# Mutating a minibinder against a CID domain-containing protein

The target was a CID domain-containing protein from Mesangiospermae.

Target sequence: MSTGFSAEIFVQKLAKLNIAQQSIETLSHWCIFHHRCCQEVVDIWNKDFHSAPQERKISLLYLANDIMQNSKKDGMRYIHEFLKVIAAALDDLFTNGDDFGRNVVKRLVRETYSCFYYLIL

Starting binder sequence: DEEEEEEEEEDEELEREALREFLAFASPTREIFLKLKIKLEAVEEEGGEEEGEAIRAAMFRLARAVKRRLDEFEEFLEEIEERRRERERERQ

Folding the sequences together gives this model.
């Protein structure tokens, strides 16, 4: 059985991630394609997040948000896994970030939690 | 200057505490949502329309609660931002 997913490949792709919209969207689509591996993707994301400087933390949060928003049609796998880690990540950036980082957190809290009704439909 | 720095530190602490309180409410609530959705799918597969309807109603009540707390959190953040804007106006 062939999967096409490899943790080593994902780590290499994460290392090239930047804040550019195309960079985030490209990696997000790759992650969503591999949604059967969502737990491993999120675990690797979380390890990267907590060792990252602020600019990279922001890029990682944009990636997580894009994955969660665009994976809804494939079920709740990514949403469920990211909910395990996203609160700590948001708290970290809000506590340790500058004004830009804090505003990113304020926006992502709204985006993460305002879609509750959407999940019922 | 020292007084302004102290006020800003207090505002940031208030915002951090508000965020943590919201997340402490919202994160477990989404876990309850997941459990209810799994149960709903099983009940509806077995044709339990009455129980399914009750589960959906519970999910809607939880969603309203999260939205209310989110709105309150955002209103509180706006109050803090207005305090920051007022301090900036007083400096000019």
């Amino acid at each position: 059985m062939s999967t096409g997913f490899s943790a080593e490949i994902f780590v290499q792709k994460l290392a090239k991630l930047n804040i550019a919209q195309q960079s985030i969207e490209t990696l997000s689509h790759w992650c969503i394609f591999h949604h059967r591996c969502c737990q491993e993707v999120v675990d690797i994301w979380n390890k990267d997040f907590h060792s990252a400087p602020q600019e990279r933390k922001i890029s990682l949060l944009y990636l997580a948000n894009d994955i969660m928003q665009n994976s809804k049609k494939d079920g709740m796998r990514y949403i469920h896994e990211f909910l395990k880690v996203i609160a700590a990540a948001l708290d970290d950036l809000f506590t340790n970030g500058d004004d830009f980082g804090r505003n990113v957190v304020k926006r992502l809290v709204r985006e993460t939690y305002s879609c509750f009704y959407y999940l019922i439909l | 200057d020292e007084e302004e720095e102290e006020e800003e530190e207090e505002d940031e602490e208030l915002e951090r505490e508000a965020l943590r309180e919201f997340l402490a409410f919202a994160s477990p609530t989404r876990e309850i949502f997941l459990k209810l959705k799994i149960k709903l799918e099983a009940v509806e597969e077995e044709g339990g329309e009455e129980e399914g309807e009750a589960i959906r109603a519970a999910m809607f009540r939880l969603a309203r609660a999260v939205k209310r707390r989110l709105d309150e959190f955002e209103e509180f953040l706006e109050e803090i931002e207005e305090r920051r804007r007022e301090r900036e106006r007083e400096r000019q």

All structures here were predicted, and every judgment of binding was computed from their interfaces rather than measured.

## Trial 1: R16F and R30E

R16F with R30E was predicted to leave complex formation about unaffected. In the binder's first helix, Phe16 kept the contact that Arg16 had made with target Phe94 and added target Thr95. Glu30 still lay against target Tyr113 and Phe116 but lost target Leu83, and binder Met59 left target Ile120. Gains and losses may have cancelled. The starting design remained the parent sequence.

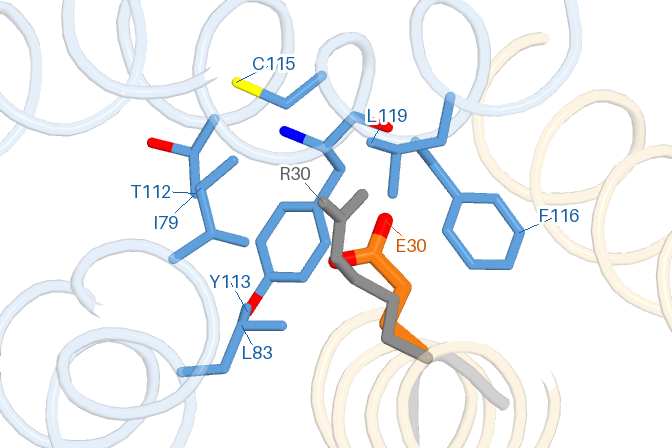
R30E near target Leu83, Tyr113 and Phe116, with the old side chain gray, the new one orange and target residues blue. These views use one predicted model apiece and draw its polar contacts as dashes; some don't hold up in repeat predictions, and the text doesn't count them.

## Trial 2: E12D and F22M

Compared with the parent sequence, E12D and F22M produced looser predicted binding. Asp12, one methylene shorter than glutamate, lost the salt bridge to target Arg102. Met22 kept the contacts of Phe22 with target Val109 and Tyr113 and added a backbone hydrogen bond to the latter, but binder Leu23 came away from that tyrosine. Either the lost ion pair or the missing rigid ring could have been responsible. Neither mutation was kept.

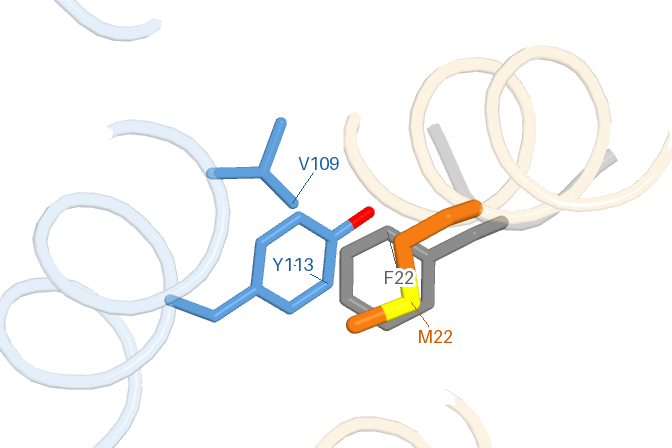
F22M beside target Val109 and Tyr113.

## Trial 3: E15A and L77E

E15A and L77E: no appreciable change in predicted binding. Ala15 still touched target Phe94 but gave up the salt bridge to target Lys106. In the binder's second helix, Glu77 rested against that lysine as Leu77 had. Binder Glu12 also lost its pairing with target Arg102, suggesting that neither salt bridge was indispensable. The parent sequence was retained.

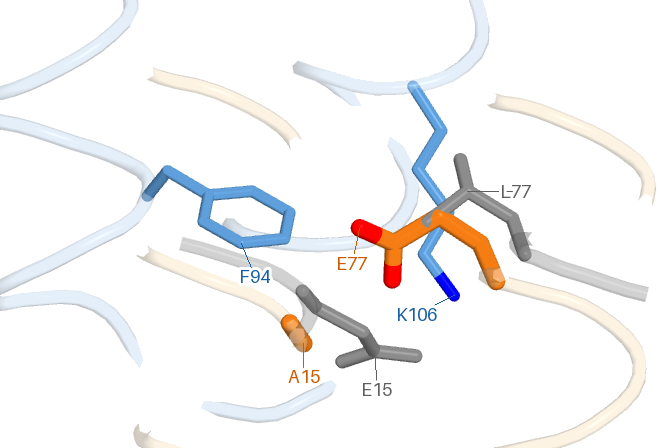
E15A and L77E with target Phe94 and Lys106.

## Trial 4: R16K and K37R

The change was R16K with K37R, and the binder's modelled hold on the target became tighter. Both mutations preserved a positive charge in the first helix. Lys16 lay against target Phe94 and Thr95, where arginine had reached only the former. Arg37 made no lasting contact, whereas Lys37 had touched target Met76. These small shifts did not readily explain the gain. Both mutations entered the parent sequence.

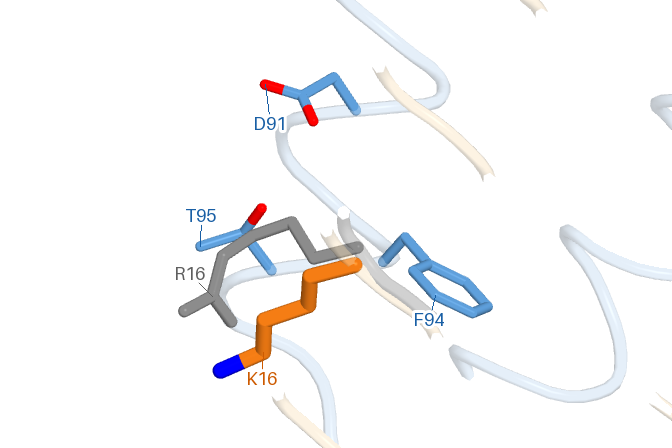
R16K near target Asp91, Phe94 and Thr95.

## Trial 5: L34F and V66Y

The binder was altered by L34F and V66Y, and its predicted grip was greatly loosened. Phe34 kept the contact with target His80 and added target Met76. Val66 had only grazed target Tyr113, while Tyr66 pressed against target Tyr113, Phe116 and Ile120. Binder Arg30 changed partners, and binder Leu70 lost target Arg110. The larger rings may have gained their contacts by disturbing how the helices sat. Both were discarded.

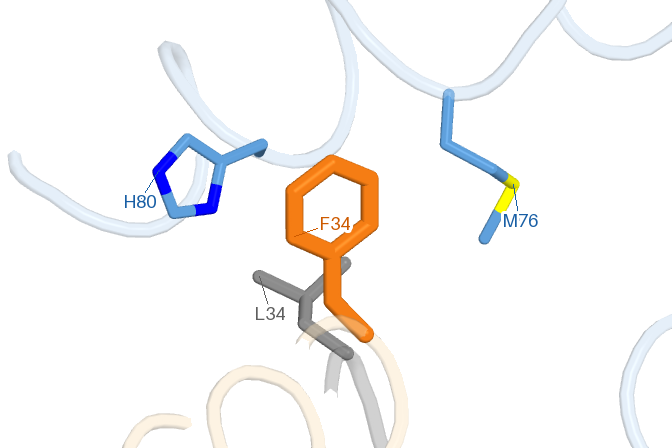
L34F beside target Met76 and His80.

## Trial 6: L19Y and F22M

L19Y with F22M was predicted to strongly disfavor complex formation. In the parent sequence, Leu19 had met target Phe94, and Phe22 had covered target Val109 and Tyr113. The variant could not be placed reliably, so its contacts were unknown. F22M had now appeared in two setbacks, and the larger one here suggested that a bulky, hydroxyl-bearing tyrosine suited this hydrophobic patch poorly. Neither mutation was adopted.

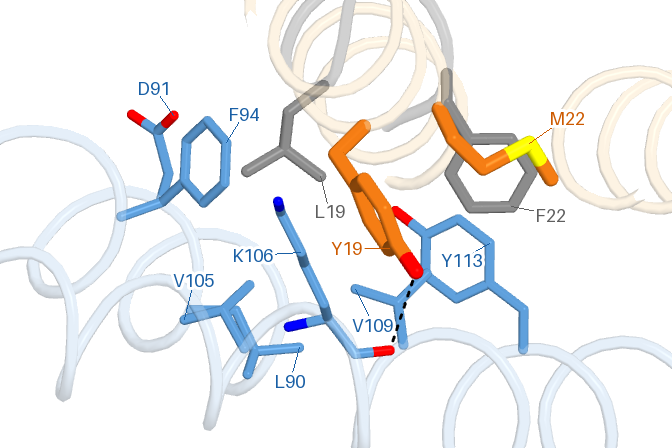
L19Y and F22M among target Leu90, Phe94, Val109 and Tyr113.

## Trial 7: L70F and E74R

Relative to the parent sequence, L70F and E74R produced far looser computed binding. Binder Leu70 had touched target Val109 and Arg110, and binder Glu74 had formed a salt bridge with that arginine. No trustworthy arrangement emerged for the variant. Arg74 plausibly turned attraction into repulsion, although crowding by Phe70 could also have contributed. The parent sequence stood.

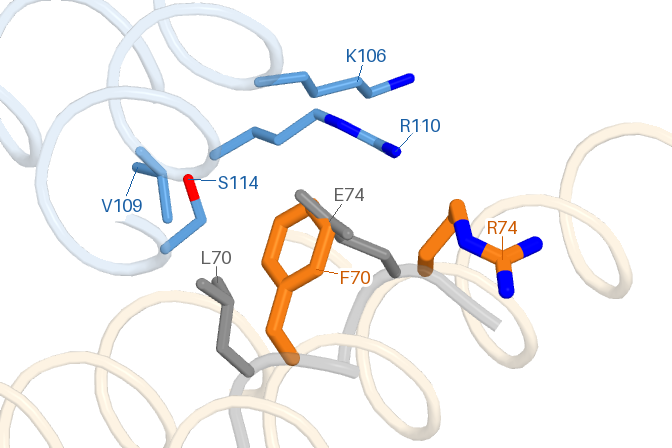
L70F and E74R with target Lys106, Val109, Arg110 and Ser114.

## Trial 8: E74R and R84W

E74R and R84W: a much worse binder in the prediction. Trp84 removed a positive charge that had sat close to target Lys106, which in principle should have eased repulsion, yet the complex again had no dependable geometry. E74R was common to this trial and the previous one, pointing to charge reversal opposite target Arg110 as the likely problem, though it was never tested alone. Both mutations were dropped.

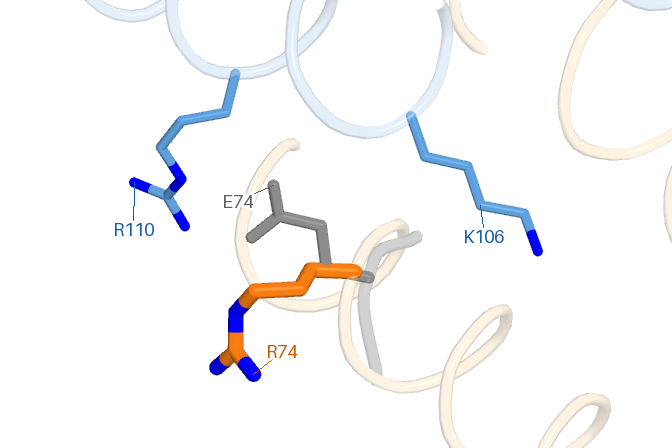
E74R near target Lys106 and Arg110, with the variant overlaid on the earlier design's pose.

## Trial 9: R20V and R56L

The mutations were R20V and R56L, and the binder's predicted hold became far looser. Arg20 had made a salt bridge with target Asp91 and a hydrogen bond with target Thr95; the short, nonpolar Val20 could make neither. Binder Lys16 took over both interactions, apparently without compensating. Leu56 only brushed target Ile120, where Arg56 had had no stable partner. Losing Arg20 seemed the likelier cause, and the pair was rejected.

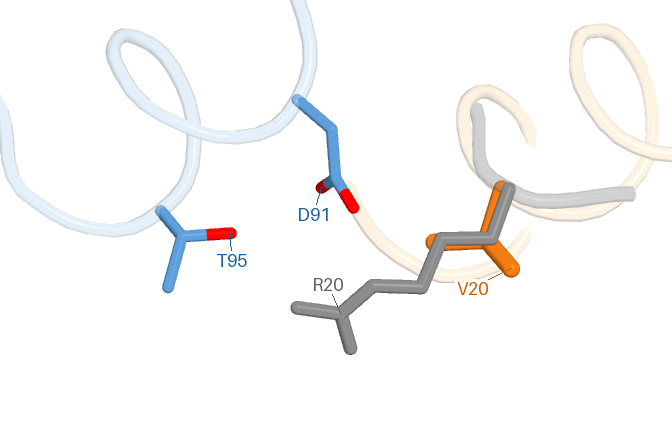
R20V beside target Asp91 and Thr95.

## Trial 10: A26S and F60W

Altering the binder by A26S and F60W loosened its modelled grip. Ser26 stayed against target Tyr113, as alanine had, while Trp60 met target Ile120 in place of the contact between Phe60 and target Leu121. Binder Lys16 lost target Thr95. Burying a hydroxyl or fitting a larger ring may have carried a cost, but the contacts did not single out either. Neither mutation was kept.

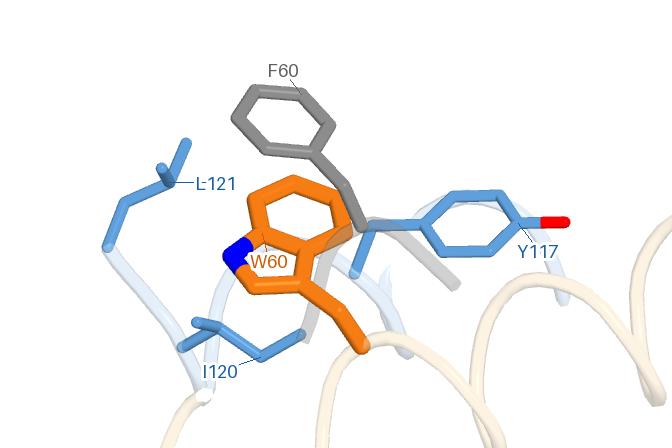
F60W near target Tyr117, Ile120 and Leu121.

## Trial 11: R56I and V66Y

R56I with V66Y was computed to strongly disfavor complex formation. Arg56 had made no persistent contact and Val66 had scarcely reached target Tyr113, so little direct contact was at stake. The variant had no reliable placement to inspect. Tyr66 may have been too large, but Arg56 had also been replaced in the setback of trial 9, leaving both mutations suspect. The parent sequence was unchanged.

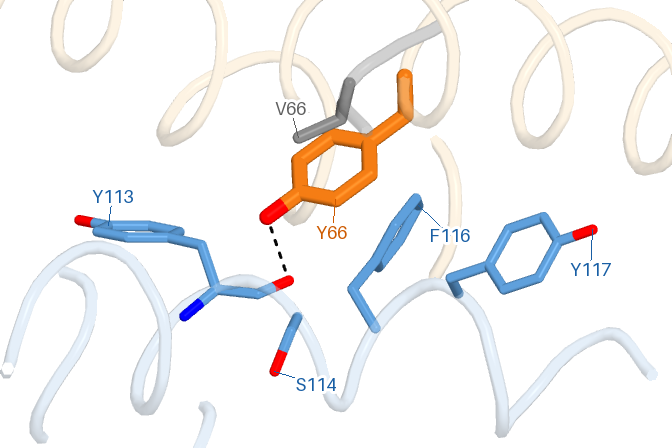
V66Y among target Tyr113, Ser114, Phe116 and Tyr117.

## Trial 12: K16L and D71G

Against the parent sequence, K16L and D71G produced roughly equivalent predicted binding. Leu16 kept target Phe94 but lost target Thr95, and Gly71 gave up the salt bridge from Asp71 to target Arg110. That ion pair appeared dispensable, perhaps because binder Glu74 still engaged the same arginine. The mutations were not carried forward.

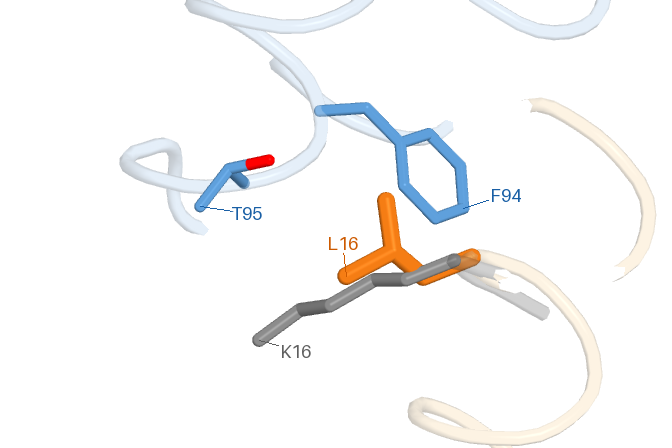
K16L beside target Phe94 and Thr95.

## Trial 13: E12L and R30H

E12L and R30H: a better binder, as modelled. Glu12 had paired with target Arg102 but also sat near the like charge of target Asp99. Leu12 rested against the arginine without that repulsion. His30 kept the contact with target Leu83 and exchanged target Lys84 for target Phe116, replacing an arginine next to a lysine with a ring next to a ring. Relief of charge repulsion at either site might have explained the gain. Both mutations joined R16K and K37R in the parent sequence.

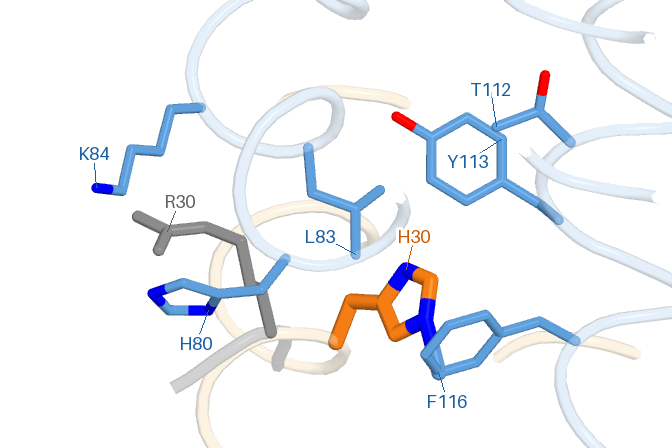
R30H near target Leu83, Lys84, Tyr113 and Phe116.

## Trial 14: V66L and E81D

With V66L and E81D, the binder's computed hold was neither clearly tighter nor looser. Leu66 made fuller contact with target Tyr113 than valine had, and Asp81 preserved the salt bridge to target Lys106 despite its shorter reach. Both conservative mutations seemed tolerated, but the parent sequence stayed as it was.

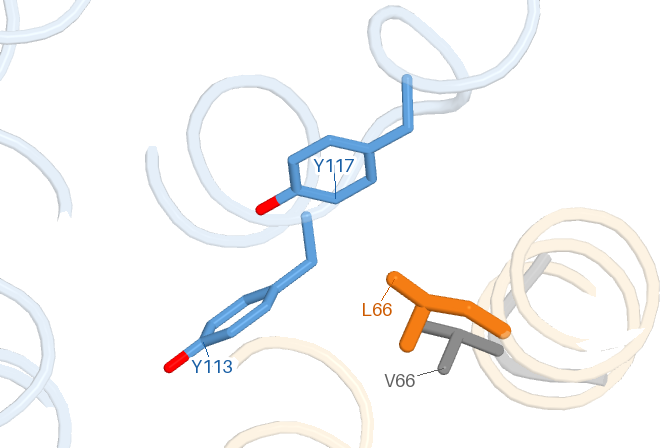
V66L beside target Tyr113 and Tyr117.

## Trial 15: E15D and L23Y

The binder received E15D and L23Y, and its predicted grip was sharply loosened. Asp15 retained the contact with target Phe94 and the salt bridge to target Lys106. Leu23 had fitted against target Ala87 and Tyr113; Tyr23 also reached target Leu90 and Asp91. Farther away, binder Arg37 and Leu70 lost target Met76 and Ser114, respectively. The tyrosine may have acted as a wedge in a site sized for leucine. Both mutations were discarded.

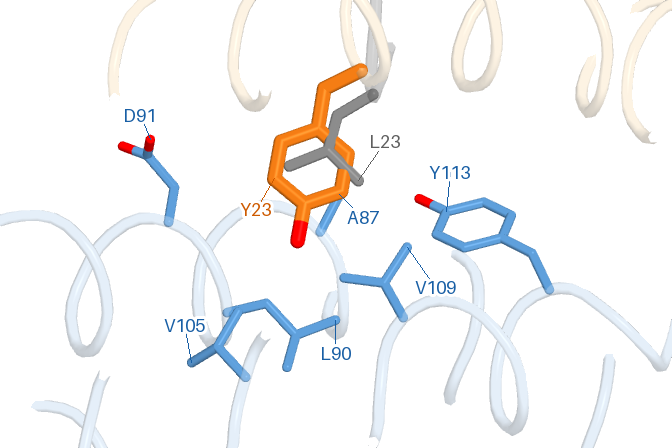
L23Y among target Ala87, Leu90, Asp91 and Tyr113.

## Trial 16: A63I and V66Y

A63I with V66Y was predicted to disfavor complex formation. Ala63 had touched only target Tyr117, whereas Ile63 also met target Tyr113, Phe116 and Ile120. Tyr66 leaned on target Tyr113 and Phe116. Further along the second helix, binder Leu70, Phe73 and Glu74 lost their packing against target Ser114, Val109 and Arg110, respectively. Added bulk at one point had plausibly levered the adjoining stretch away. The parent sequence was retained.

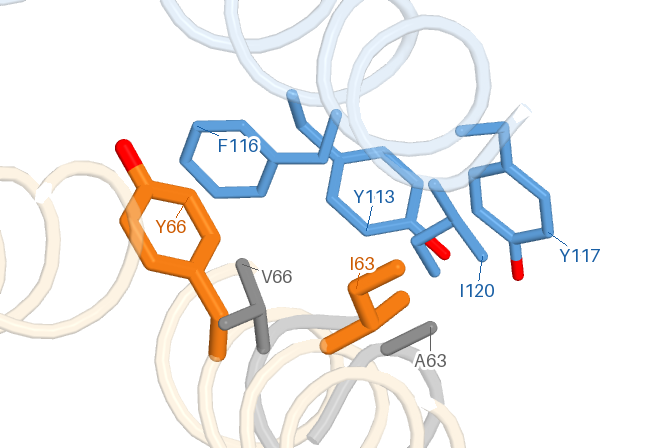
A63I and V66Y with target Tyr113, Phe116, Tyr117 and Ile120.

## Trial 17: K16R and V66L

K16R and V66L gave modelled binding about equivalent to that of the parent sequence. The restored Arg16 kept target Phe94 and lost target Thr95, while Leu66 reached target Tyr113 and Phe116. Since V66L had also been tolerated in trial 14, lysine seemed to hold no special advantage at binder position 16 in this background. Neither mutation was adopted.

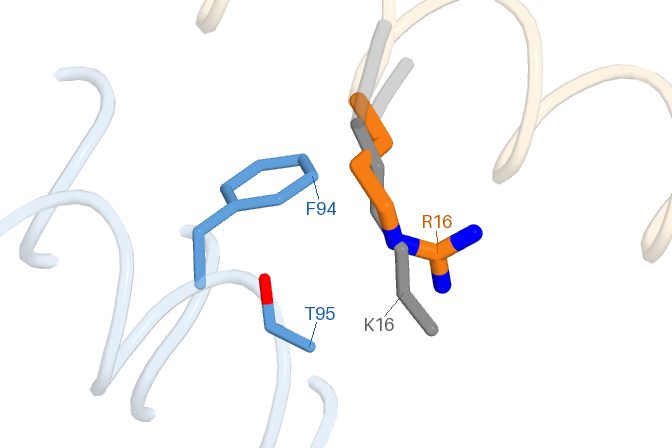
K16R beside target Phe94 and Thr95.

## Trial 18: H30V and M59F

H30V and M59F: essentially no change in computed binding. Val30 kept the contacts of His30 with target Leu83 and Phe116 and added target Tyr113. Phe59 lay against target Ile120 as methionine had. A ring therefore did not appear necessary at binder position 30, where a small hydrophobic side chain could cover the same patch. The parent sequence stood.

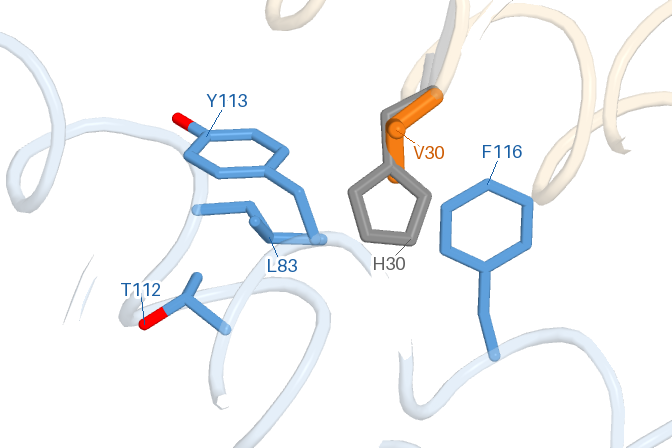
H30V near target Leu83, Thr112, Tyr113 and Phe116.

## Trial 19: L19P and D71E

The change was L19P with D71E, and the binder's predicted hold became far looser. Pro19 still touched target Phe94 and added target Lys106, but binder Glu15 and Lys16 left that phenylalanine, and binder Leu12 left target Arg102. Proline lacks the backbone amide hydrogen that a helix needs, so it probably distorted this stretch. Glu71 found no steady partner, though Asp71 had hardly reached target Arg110 either. Both mutations were rejected.

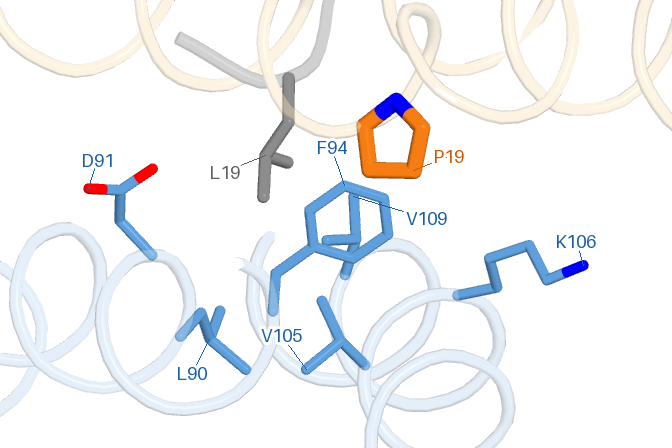
L19P among target Leu90, Phe94, Val105 and Lys106.

## The final design

The best design came from trial 13 and carried E12L, R16K, R30H and K37R. It was predicted to bind far better than the starting design, with a confidently modelled interface.

Final binder sequence: DEEEEEEEEEDLELEKEALREFLAFASPTHEIFLKLRIKLEAVEEEGGEEEGEAIRAAMFRLARAVKRRLDEFEEFLEEIEERRRERERERQ

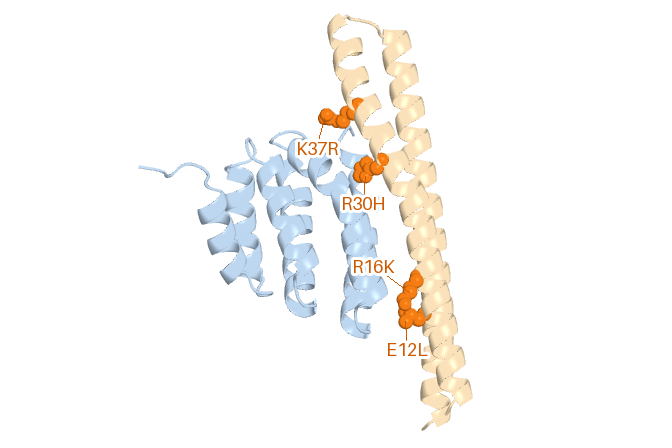
The final complex, with the target pale blue, the binder pale orange and side chains that differ from the start as orange spheres.

## What the predictions favored

The predictions favored two intact helices with a closely fitted hydrophobic face. In the first, binder Leu19 met target Phe94, while binder Phe22, Leu23 and Ala26 gathered around target Tyr113, and binder Phe33 covered target Phe116 and Ile120. In the second, the small Ala63 faced target Tyr117, and binder Leu70 and Phe73 lay along target Val109, Arg110 and Ser114.

Among the charges, the results most supported an acidic residue at binder position 74, opposite target Arg110, and arginine at binder position 20, opposite target Asp91 and Thr95. Leucine at binder position 12 was favored together with a compact histidine or valine at 30. Binder position 16 accepted basic or hydrophobic side chains able to rest on target Phe94, and binder position 66 accepted valine or leucine.

Because mutations came in pairs, individual preferences remained inferences. The binder changes to avoid appeared to be tyrosine at 19, 23 or 66, proline at 19, methionine at 22, loss of Arg20 and charge reversal at 74. Larger side chains often touched more of the target while predicted binding fell, so fit seemed to matter more than added contact.